Editing an antibody Fv against archaeal 50S ribosomal protein L23

The target was archaeal 50S ribosomal protein L23: MVSNKKYKGSKHVLSMKSLIPSHREKRRYLLLKGKDLKKNFTNAIKEFVGILGLSEASPMWVKENIVSVNRKSLDKVKASLAIYSEKIELIKVSGTLKSLN

The starting Fv, with its heavy (H:) and light (L:) chains each numbered sequentially, was: VH: EVQLQESGPSLVKPSQTLSLTCSVTGDSDTSDWWSWIRKFPGNKLEYMGYIVNIDYTLYHPSLKSRISITRDTSKNQYYLQLNSVTTEDTATYYCARGGFEYWGQGTSVTVSS VL: DIVLTQSPATLSVTPGDSVSLSCRASQSIGDALHWYQQKSHESPRLLIKYNGARKSGIPSRFSGSGSGTDFTLSINSVETEDFGMYFCQQNGVEIKTFGGGTKLEIK

This is the structural model for those sequences.
């Protein structure tokens, strides 16, 4: 019998690619603890990697204690926090906002 | 307060590995970043790289295949290893702390047959 | 990498003269420019951070000005202890770079 020739279009291929987690994850979300986080976080990065390095990290604040950065900048951001004179604790890092509790 | 001192060989043959030590005294706080800088004949300074207390390292792209920066915090020492040296690696080598507020005295290294 | 071009390469002056040393960056770095002095047989010494913040203990005759790509170190009334090499260094990006230096020498 002919499995008859009802063709399904390939229109969903691009959709499937957009759903692959690695294609979505260009950001990392950081849950922080510390004083005056927006100011101190920004200054820590500027001091370590400069204003252009801060621009590359592209921090975007979601809440007063949650910031996202470009994935490629994550290691520099961690190093910046580790050496900064004002203590900033990195509690959790996630590829999605939902994974932060 | 903080004092840094470089040590190691003054003469290395081409193709060998250059190994230098930075010894730090007068500072009980090891939470910082530690850099290696070299000065070539003709006064050109080159930033080679650094290590941070969480073992994060950065190397200048031109050196990335040949360089290693490591530490031993129990000895308060920081190490530079540069593989496969050539005569163009002849320079005075410095270690420095943080934003370059503290520099060692420098150690002169000649690469020659 | 950000290239820093220092000029002049050598500046010959008499003690008491006032001088200006130039550092030009290949792209804008805001105010992220530091100045160092290195005398013969000594390690570099930080003079000024962020093109204007004089390090503690540095005489007030040293000052920094400029921003973006053009920066100047001024020394008002040069003293005999000021002769030596002067380097600029940028902290505008992750990979730090230095200028080629200006030699300040006695005329």

All structures and effects on binding described here were inferred from computer predictions, not measured.

Step 1 was L:G92D, and our calculations indicated that it disfavored complex formation. L:Gly92, in CDR-L3, had made a backbone-to-backbone hydrogen bond with target Leu52. With aspartate there, the antibody could not be placed reliably on the target. Putting a carboxylate beside a hydrophobic patch may have been the cost. The starting design remained the current lead.

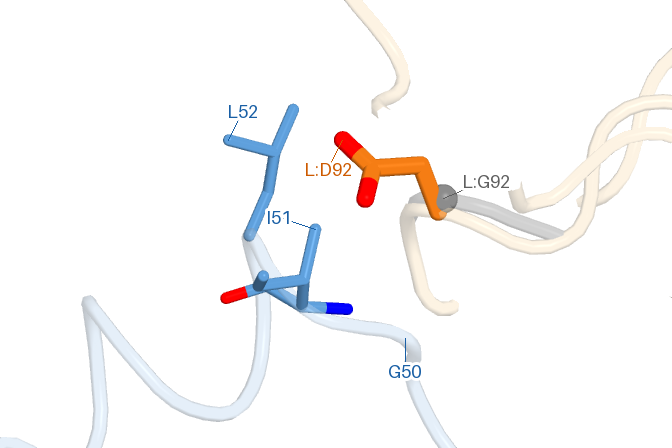
L:G92D overlaid on the earlier pose near target Gly50, Ile51 and Leu52, with the old side chain gray, the new one orange and target residues blue. Each close-up shows one of several predicted models, with close polar atoms joined by dashes; only those that persist from model to model count as bonds in the text.

Step 2 tried H:W33Y, which appeared detrimental to predicted binding. H:Trp33, in CDR-H1, had rested against target Phe48 and Ile83, while the tyrosine variant gave no dependable binding geometry. Tyrosine is aromatic too, but its smaller ring and hydroxyl perhaps fitted this surface less well. The edit was dropped.

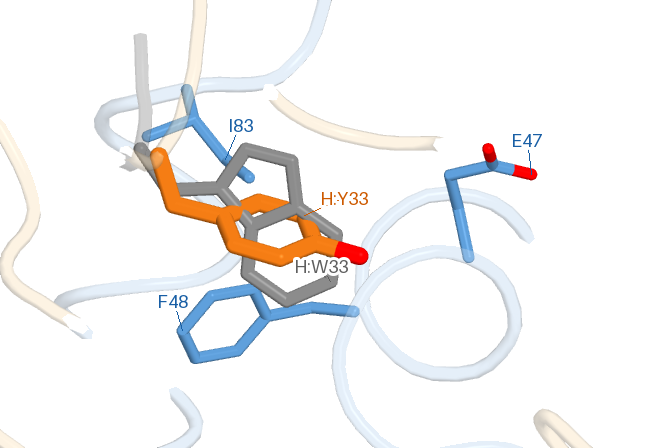
H:W33Y overlaid on the earlier pose, with target Glu47, Phe48 and Ile83.

Step 3 paired H:W33R with L:V93T, and predicted binding improved relative to the current lead. H:Arg33 gave up the tryptophan's contact with target Ile83, but still lay against Phe48 and added a hydrogen bond to its backbone. Arginine can do both because its long aliphatic stem ends in a hydrogen bond donor. In CDR-L3, L:Thr93 touched target Leu52 just as the similarly shaped valine had. Neither edit could be credited alone, and both were carried forward.

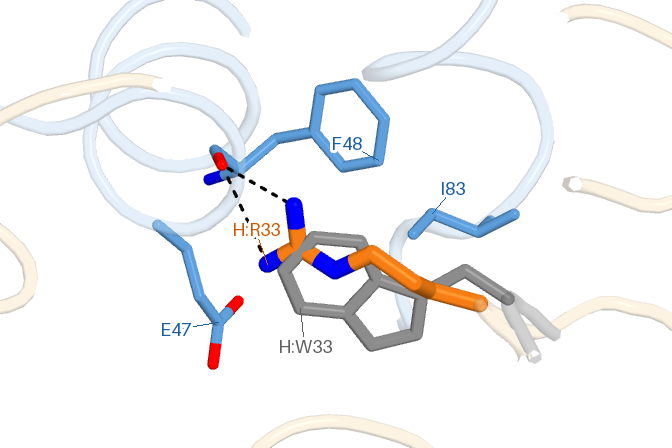
H:W33R with target Glu47, Phe48 and Ile83.

Step 4 set L:G92Y against the current lead, and the predicted advantage went to the lead by a wide margin. The tyrosine kept the glycine's backbone hydrogen bonds, which in this lead reached target Ile51 and Leu52, and added side-chain packing on both. L:Tyr50 also gained contact with target Lys46. However, H:Ile54 lost target Ala82, H:Tyr56 lost Ala79 and L:Thr93 lost Leu52. In this background, fitting the ring may have shifted the rest of the interface. It was not kept.

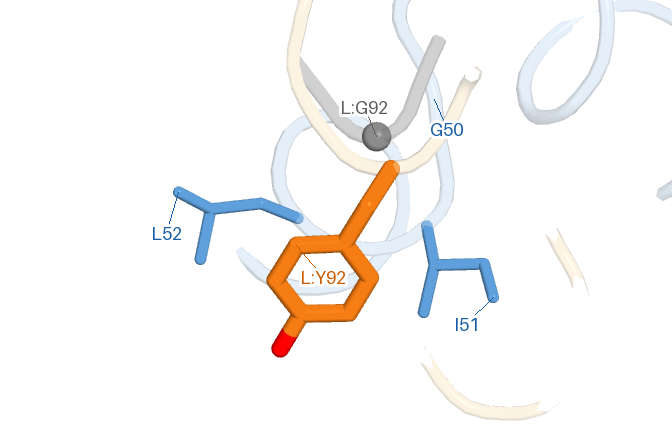
L:G92Y with target Gly50, Ile51 and Leu52.

Step 5 made H:V52L, and this binder was predicted to be a much weaker hit than the current lead. H:Val52, in CDR-H2, had sat against target Phe48 and Ile83. Leucine is just as hydrophobic but reaches farther, and it may have been awkward among the neighbors it had here. With no trustworthy pose for the variant, that remained a guess. The lead kept its valine.

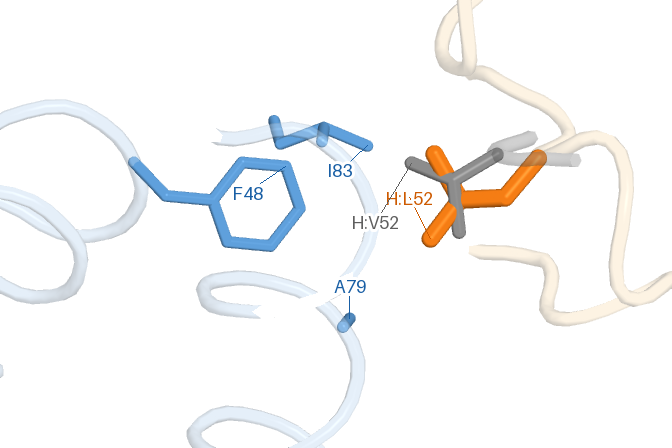
H:V52L with target Phe48, Ala79 and Ile83.

After step 6, L:K96E, the predicted affinity was far lower. L:Lys96, in CDR-L3, had hydrogen bonded to the backbone of target Phe48, and the variant found no convincing placement. Glutamate cannot donate to a backbone carbonyl, and it would bring negative charge close to target Glu47, so the charge reversal probably removed an anchor. It was discarded.

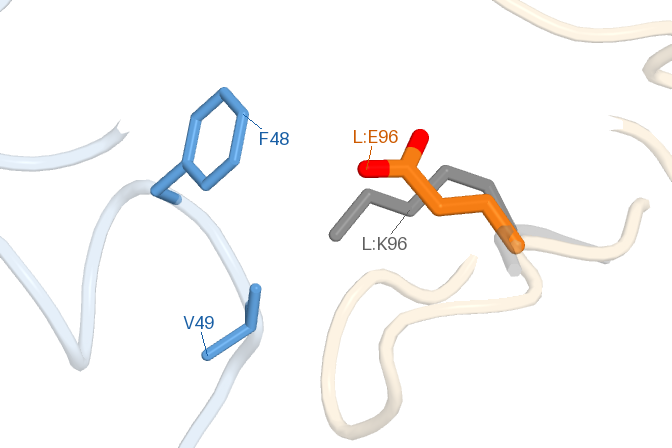
L:K96E overlaid on the earlier pose, with target Phe48 and Val49.

Step 7 combined H:D32S with H:V52L, and our calculations indicated that the pair strongly disfavored complex formation. H:Ser32, in CDR-H1, only grazed target Ile83, as the aspartate had, and H:Leu52 met the same Phe48 and Ile83 as the valine. Elsewhere, L:Tyr50 picked up target Lys46 and H:Tyr56 lost Lys76. These modest changes did not explain so large a drop, though it echoed step 5. Neither edit was retained.

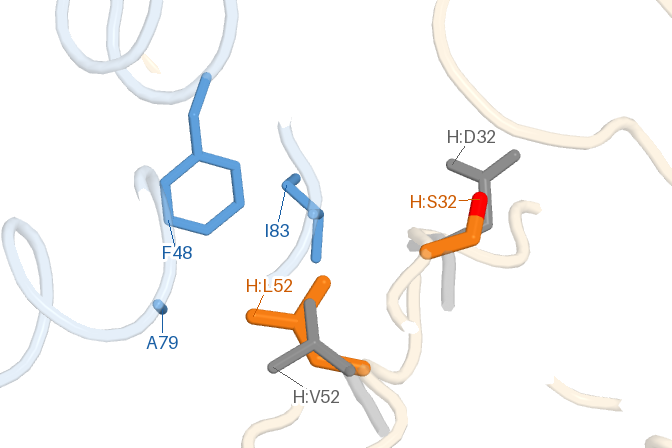
H:V52L and H:D32S with target Phe48, Ala79 and Ile83.

Step 8 introduced H:I54A and L:E94L, which together appeared highly detrimental to predicted binding. H:Ile54, in CDR-H2, had covered target Lys78, Ala79 and Ala82. L:Glu94, in CDR-L3, had made a backbone hydrogen bond to target Val49, packed against Val49 and Lys76, and formed a salt bridge with Lys76. The variant's pose was too uncertain to read. Alanine offers less hydrophobic surface and leucine cannot form a salt bridge, so either edit could have been responsible. The lead was unchanged.

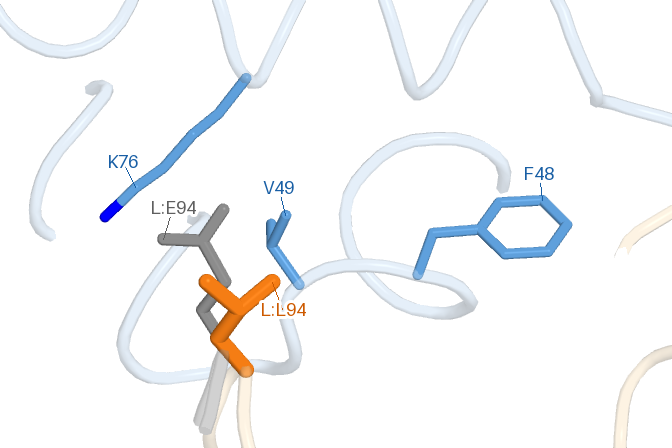
L:E94L with target Phe48, Val49 and Lys76.

Step 9 brought together H:R33W, H:V52L and L:K96R, and predicted binding deteriorated sharply relative to the current lead. H:Trp33 traded the arginine's backbone hydrogen bond for renewed contact with target Ile83, and H:Leu52 added Ala79. L:Arg96 bonded to the backbone of target Glu47 as well as Phe48, and the framework residue L:Lys49 gained a salt bridge with Glu47. Against this, H:Ile54 lost target Ala82, and H:Tyr56 lost Asp75 and Lys76. A loosened CDR-H2 may have outweighed the gains. The set was rejected.

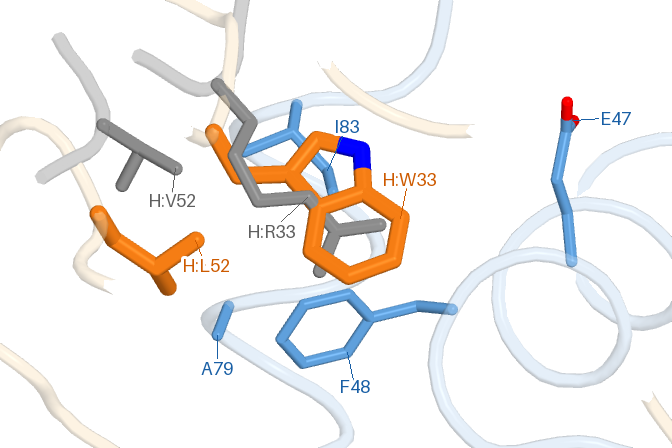
H:V52L and H:R33W with target Glu47, Phe48, Ala79 and Ile83.

Step 10 compared L:A32G with the current lead, and the predicted advantage went to the variant. Neither alanine nor glycine at this CDR-L1 position had a persistent contact with the target, but the neighboring L:Asp31 gained a salt bridge with target Lys46. The benefit was presumably indirect, with the loss of a methyl group giving the loop more room or flexibility. This variant became the current lead.

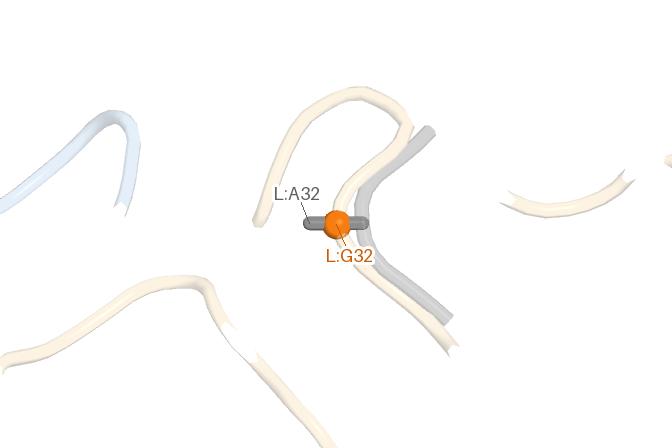
L:A32G, with no target residue near enough to be drawn.

Step 11 applied H:R33W, H:V52L and L:G92Y, and this binder was predicted to be a stronger hit than the current lead. H:Trp33 packed on target Glu47, Phe48 and Ile83, replacing the arginine's hydrogen bond and packing at Phe48. H:Leu52 kept Phe48 but lost the valine's contact with Ala79. Where glycine had only bonded to the backbone of target Leu52, L:Tyr92 made backbone hydrogen bonds and side-chain contacts with both Ile51 and Leu52. L:Asn91 gained hydrogen bonds to the backbone of target Lys46 and Ile51, and L:Tyr50 settled against Lys46. H:Tyr56 lost target Asp75 and Ala79, and the L:Asp31 salt bridge disappeared.

All of these edits had appeared in losing variants, so context evidently mattered. L:Gly32 may have made room for the tyrosine, or the edits may have needed one another, but no variant separated these possibilities. All three were carried forward.

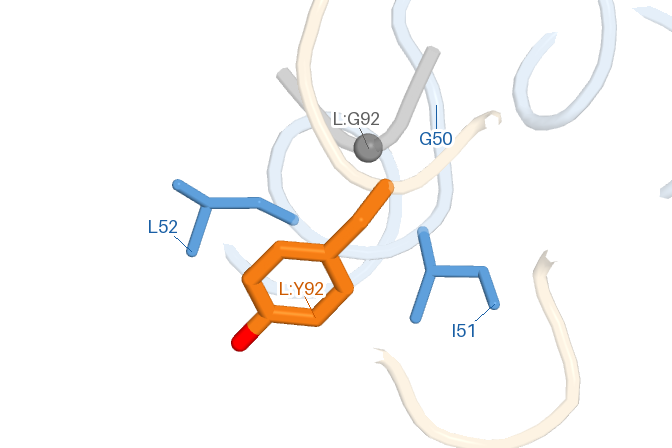
L:G92Y with target Gly50, Ile51 and Leu52.

After step 12, H:W33M with L:G32I, the predicted affinity was much lower. H:Trp33 had spanned target Glu47, Phe48 and Ile83, and L:Gly32 had just brushed Ile51. No reliable complex emerged for the variant. Methionine lacks the broad, flat face of tryptophan, and a branched isoleucine could have crowded a site where glycine had outdone alanine. The blame could not be divided, and both were dropped.

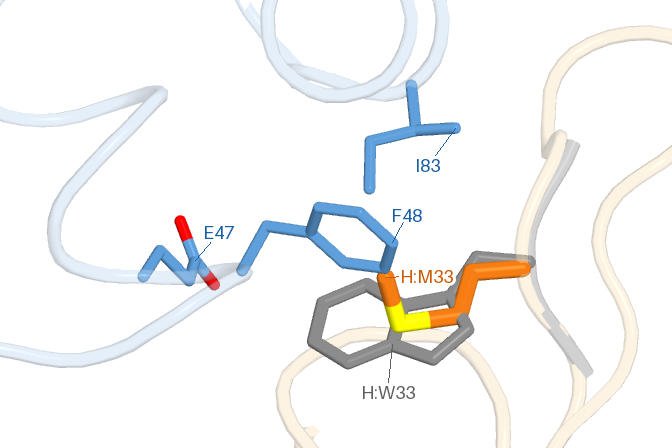
H:W33M overlaid on the earlier pose, with target Glu47, Phe48 and Ile83.

Step 13 joined H:Y56M with L:K96R, and our calculations indicated that the pair favored complex formation. In CDR-H2, H:Tyr56 had been touching only target Lys76, whereas the flexible methionine reached Phe48, Lys76 and Ala79. L:Arg96 kept the lysine's hydrogen bond to the backbone of target Phe48 and added one to that of Glu47, as suits a guanidinium group with several donors. The L:Asp31 salt bridge to target Lys46 returned, while L:Glu94 lost its backbone bond to Val49. Arginine had made the same bonds in step 9, so they were no guarantee of a gain. Both edits entered the current lead.

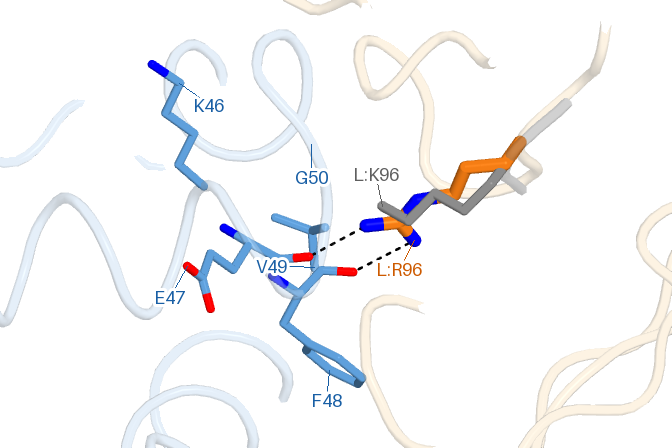
L:K96R with target Lys46, Glu47, Phe48, Val49 and Gly50.

Step 14 tested H:D32S alone, and it appeared inconsequential for predicted binding. The aspartate had skimmed target Ile83, the serine skimmed Ala82 and Ile83, and H:Met56 lost its contact with Phe48. This rim position seemed not to need its charge, which also suggested that the serine was not the main problem in step 7. The lead kept its aspartate.

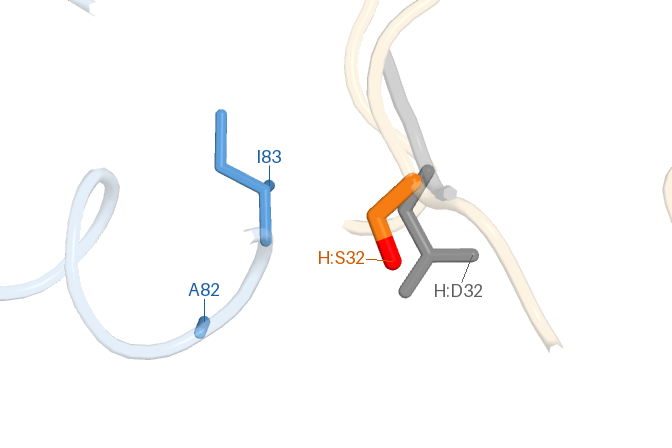
H:D32S with target Ala82 and Ile83.

Step 15 made L:G30L and L:I95L, and predicted binding persisted essentially unchanged. L:Leu30, in CDR-L1, reached target Ile51, which the glycine had not, while position L:95 in CDR-L3 had no lasting target contact with either side chain. L:Glu94 regained its backbone bond to target Val49, but L:Asp31 lost its salt bridge to Lys46. The gains and the loss may have canceled, and the edits were not adopted.

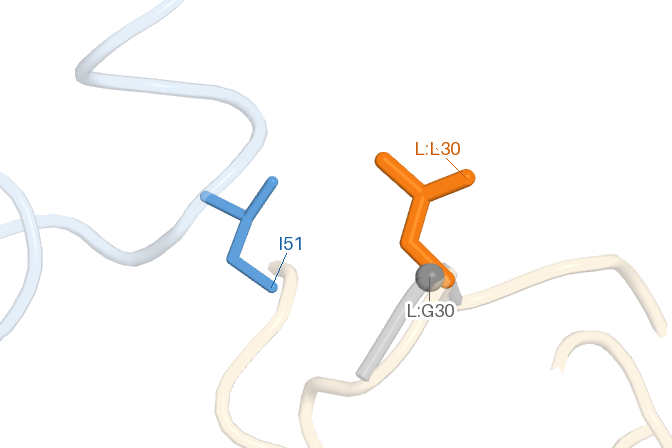
L:G30L with target Ile51.

Step 16 put L:I29V against the current lead, and the prediction was about a tie. Both side chains at this CDR-L1 position made only glancing contact with target Ile51, and H:Asp32 gained packing on Ile83. Trimming one carbon at the edge of the interface apparently mattered little. The isoleucine stayed.

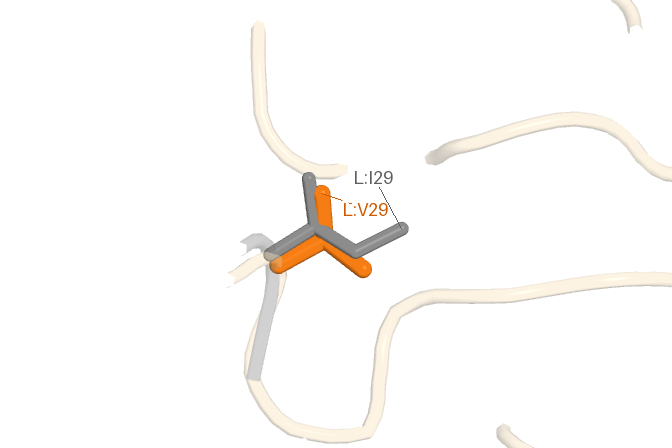
L:I29V, with no target residue near enough to be drawn.

Step 17 made H:D55R, and this binder was predicted to be a hit comparable to the current lead. Although it sat in CDR-H2 between H:Ile54 and H:Met56, neither residue at this position held a contact with the target. That probably explained why even a charge reversal was tolerated. The edit was not taken up.

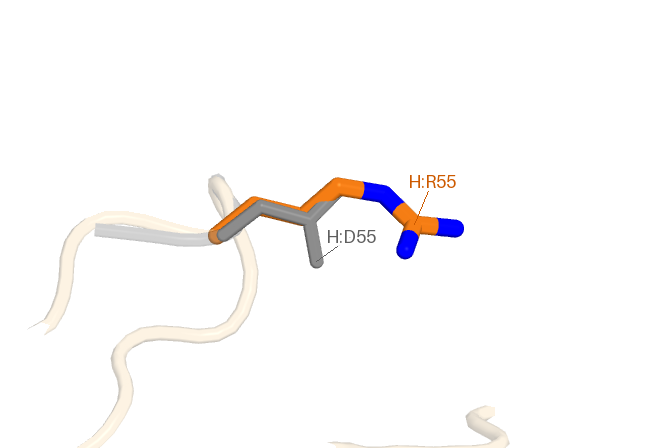
H:D55R, with no target residue near enough to be drawn.

The best design overall was the one from step 13. It had a confidently modelled interface and was predicted to bind far better than the start, from which it differed by H:V52L, H:Y56M, L:A32G, L:G92Y, L:V93T and L:K96R.

Its sequence was: VH: EVQLQESGPSLVKPSQTLSLTCSVTGDSDTSDWWSWIRKFPGNKLEYMGYILNIDMTLYHPSLKSRISITRDTSKNQYYLQLNSVTTEDTATYYCARGGFEYWGQGTSVTVSS VL: DIVLTQSPATLSVTPGDSVSLSCRASQSIGDGLHWYQQKSHESPRLLIKYNGARKSGIPSRFSGSGSGTDFTLSINSVETEDFGMYFCQQNYTEIRTFGGGTKLEIK

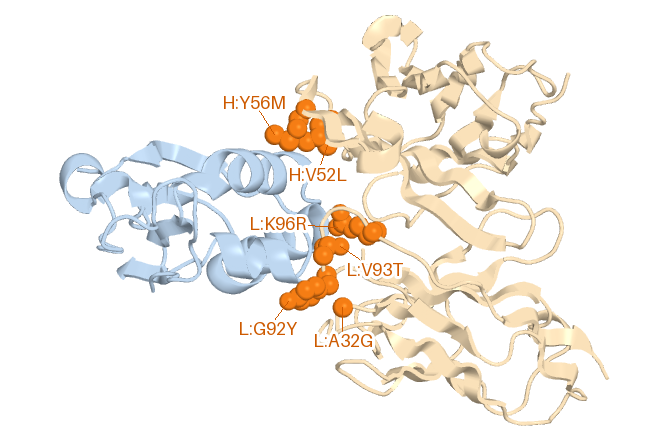
The whole final complex, with the target pale blue, the binder pale orange and the side chains that differ from the start as orange spheres.

For this target, the predictions favored hydrophobic cover over the helical surface formed by Phe48, Ala79 and Ile83, supplied by H:Trp33, H:Tyr50, H:Leu52, H:Ile54 and H:Met56. At H:33, tryptophan or arginine featured in the leads, while the tyrosine and methionine variants fared worse. They also favored hydrogen bonds to the target's backbone: a positively charged donor at L:96 for Glu47 and Phe48, and L:Asn91 and the main chain of L:92 for Lys46, Ile51 and Leu52. Around this core, the best design matched charges, pairing L:Glu94 with target Lys76, L:Lys49 with Glu47 and, less consistently, L:Asp31 with Lys46.

The predictions argued against acidic residues at L:92 or L:96, against anything larger than glycine at L:32, and against stripping the H:Ile54 packing and the L:Glu94 charge together. The edits tried at H:32, H:55, L:29, L:30 and L:95 made little difference in the best design. The larger H:Leu52 and L:Tyr92 each lost as single edits and were favored only in combination, with H:Trp33 and L:Gly32 present, so added bulk was best judged together with its neighbors.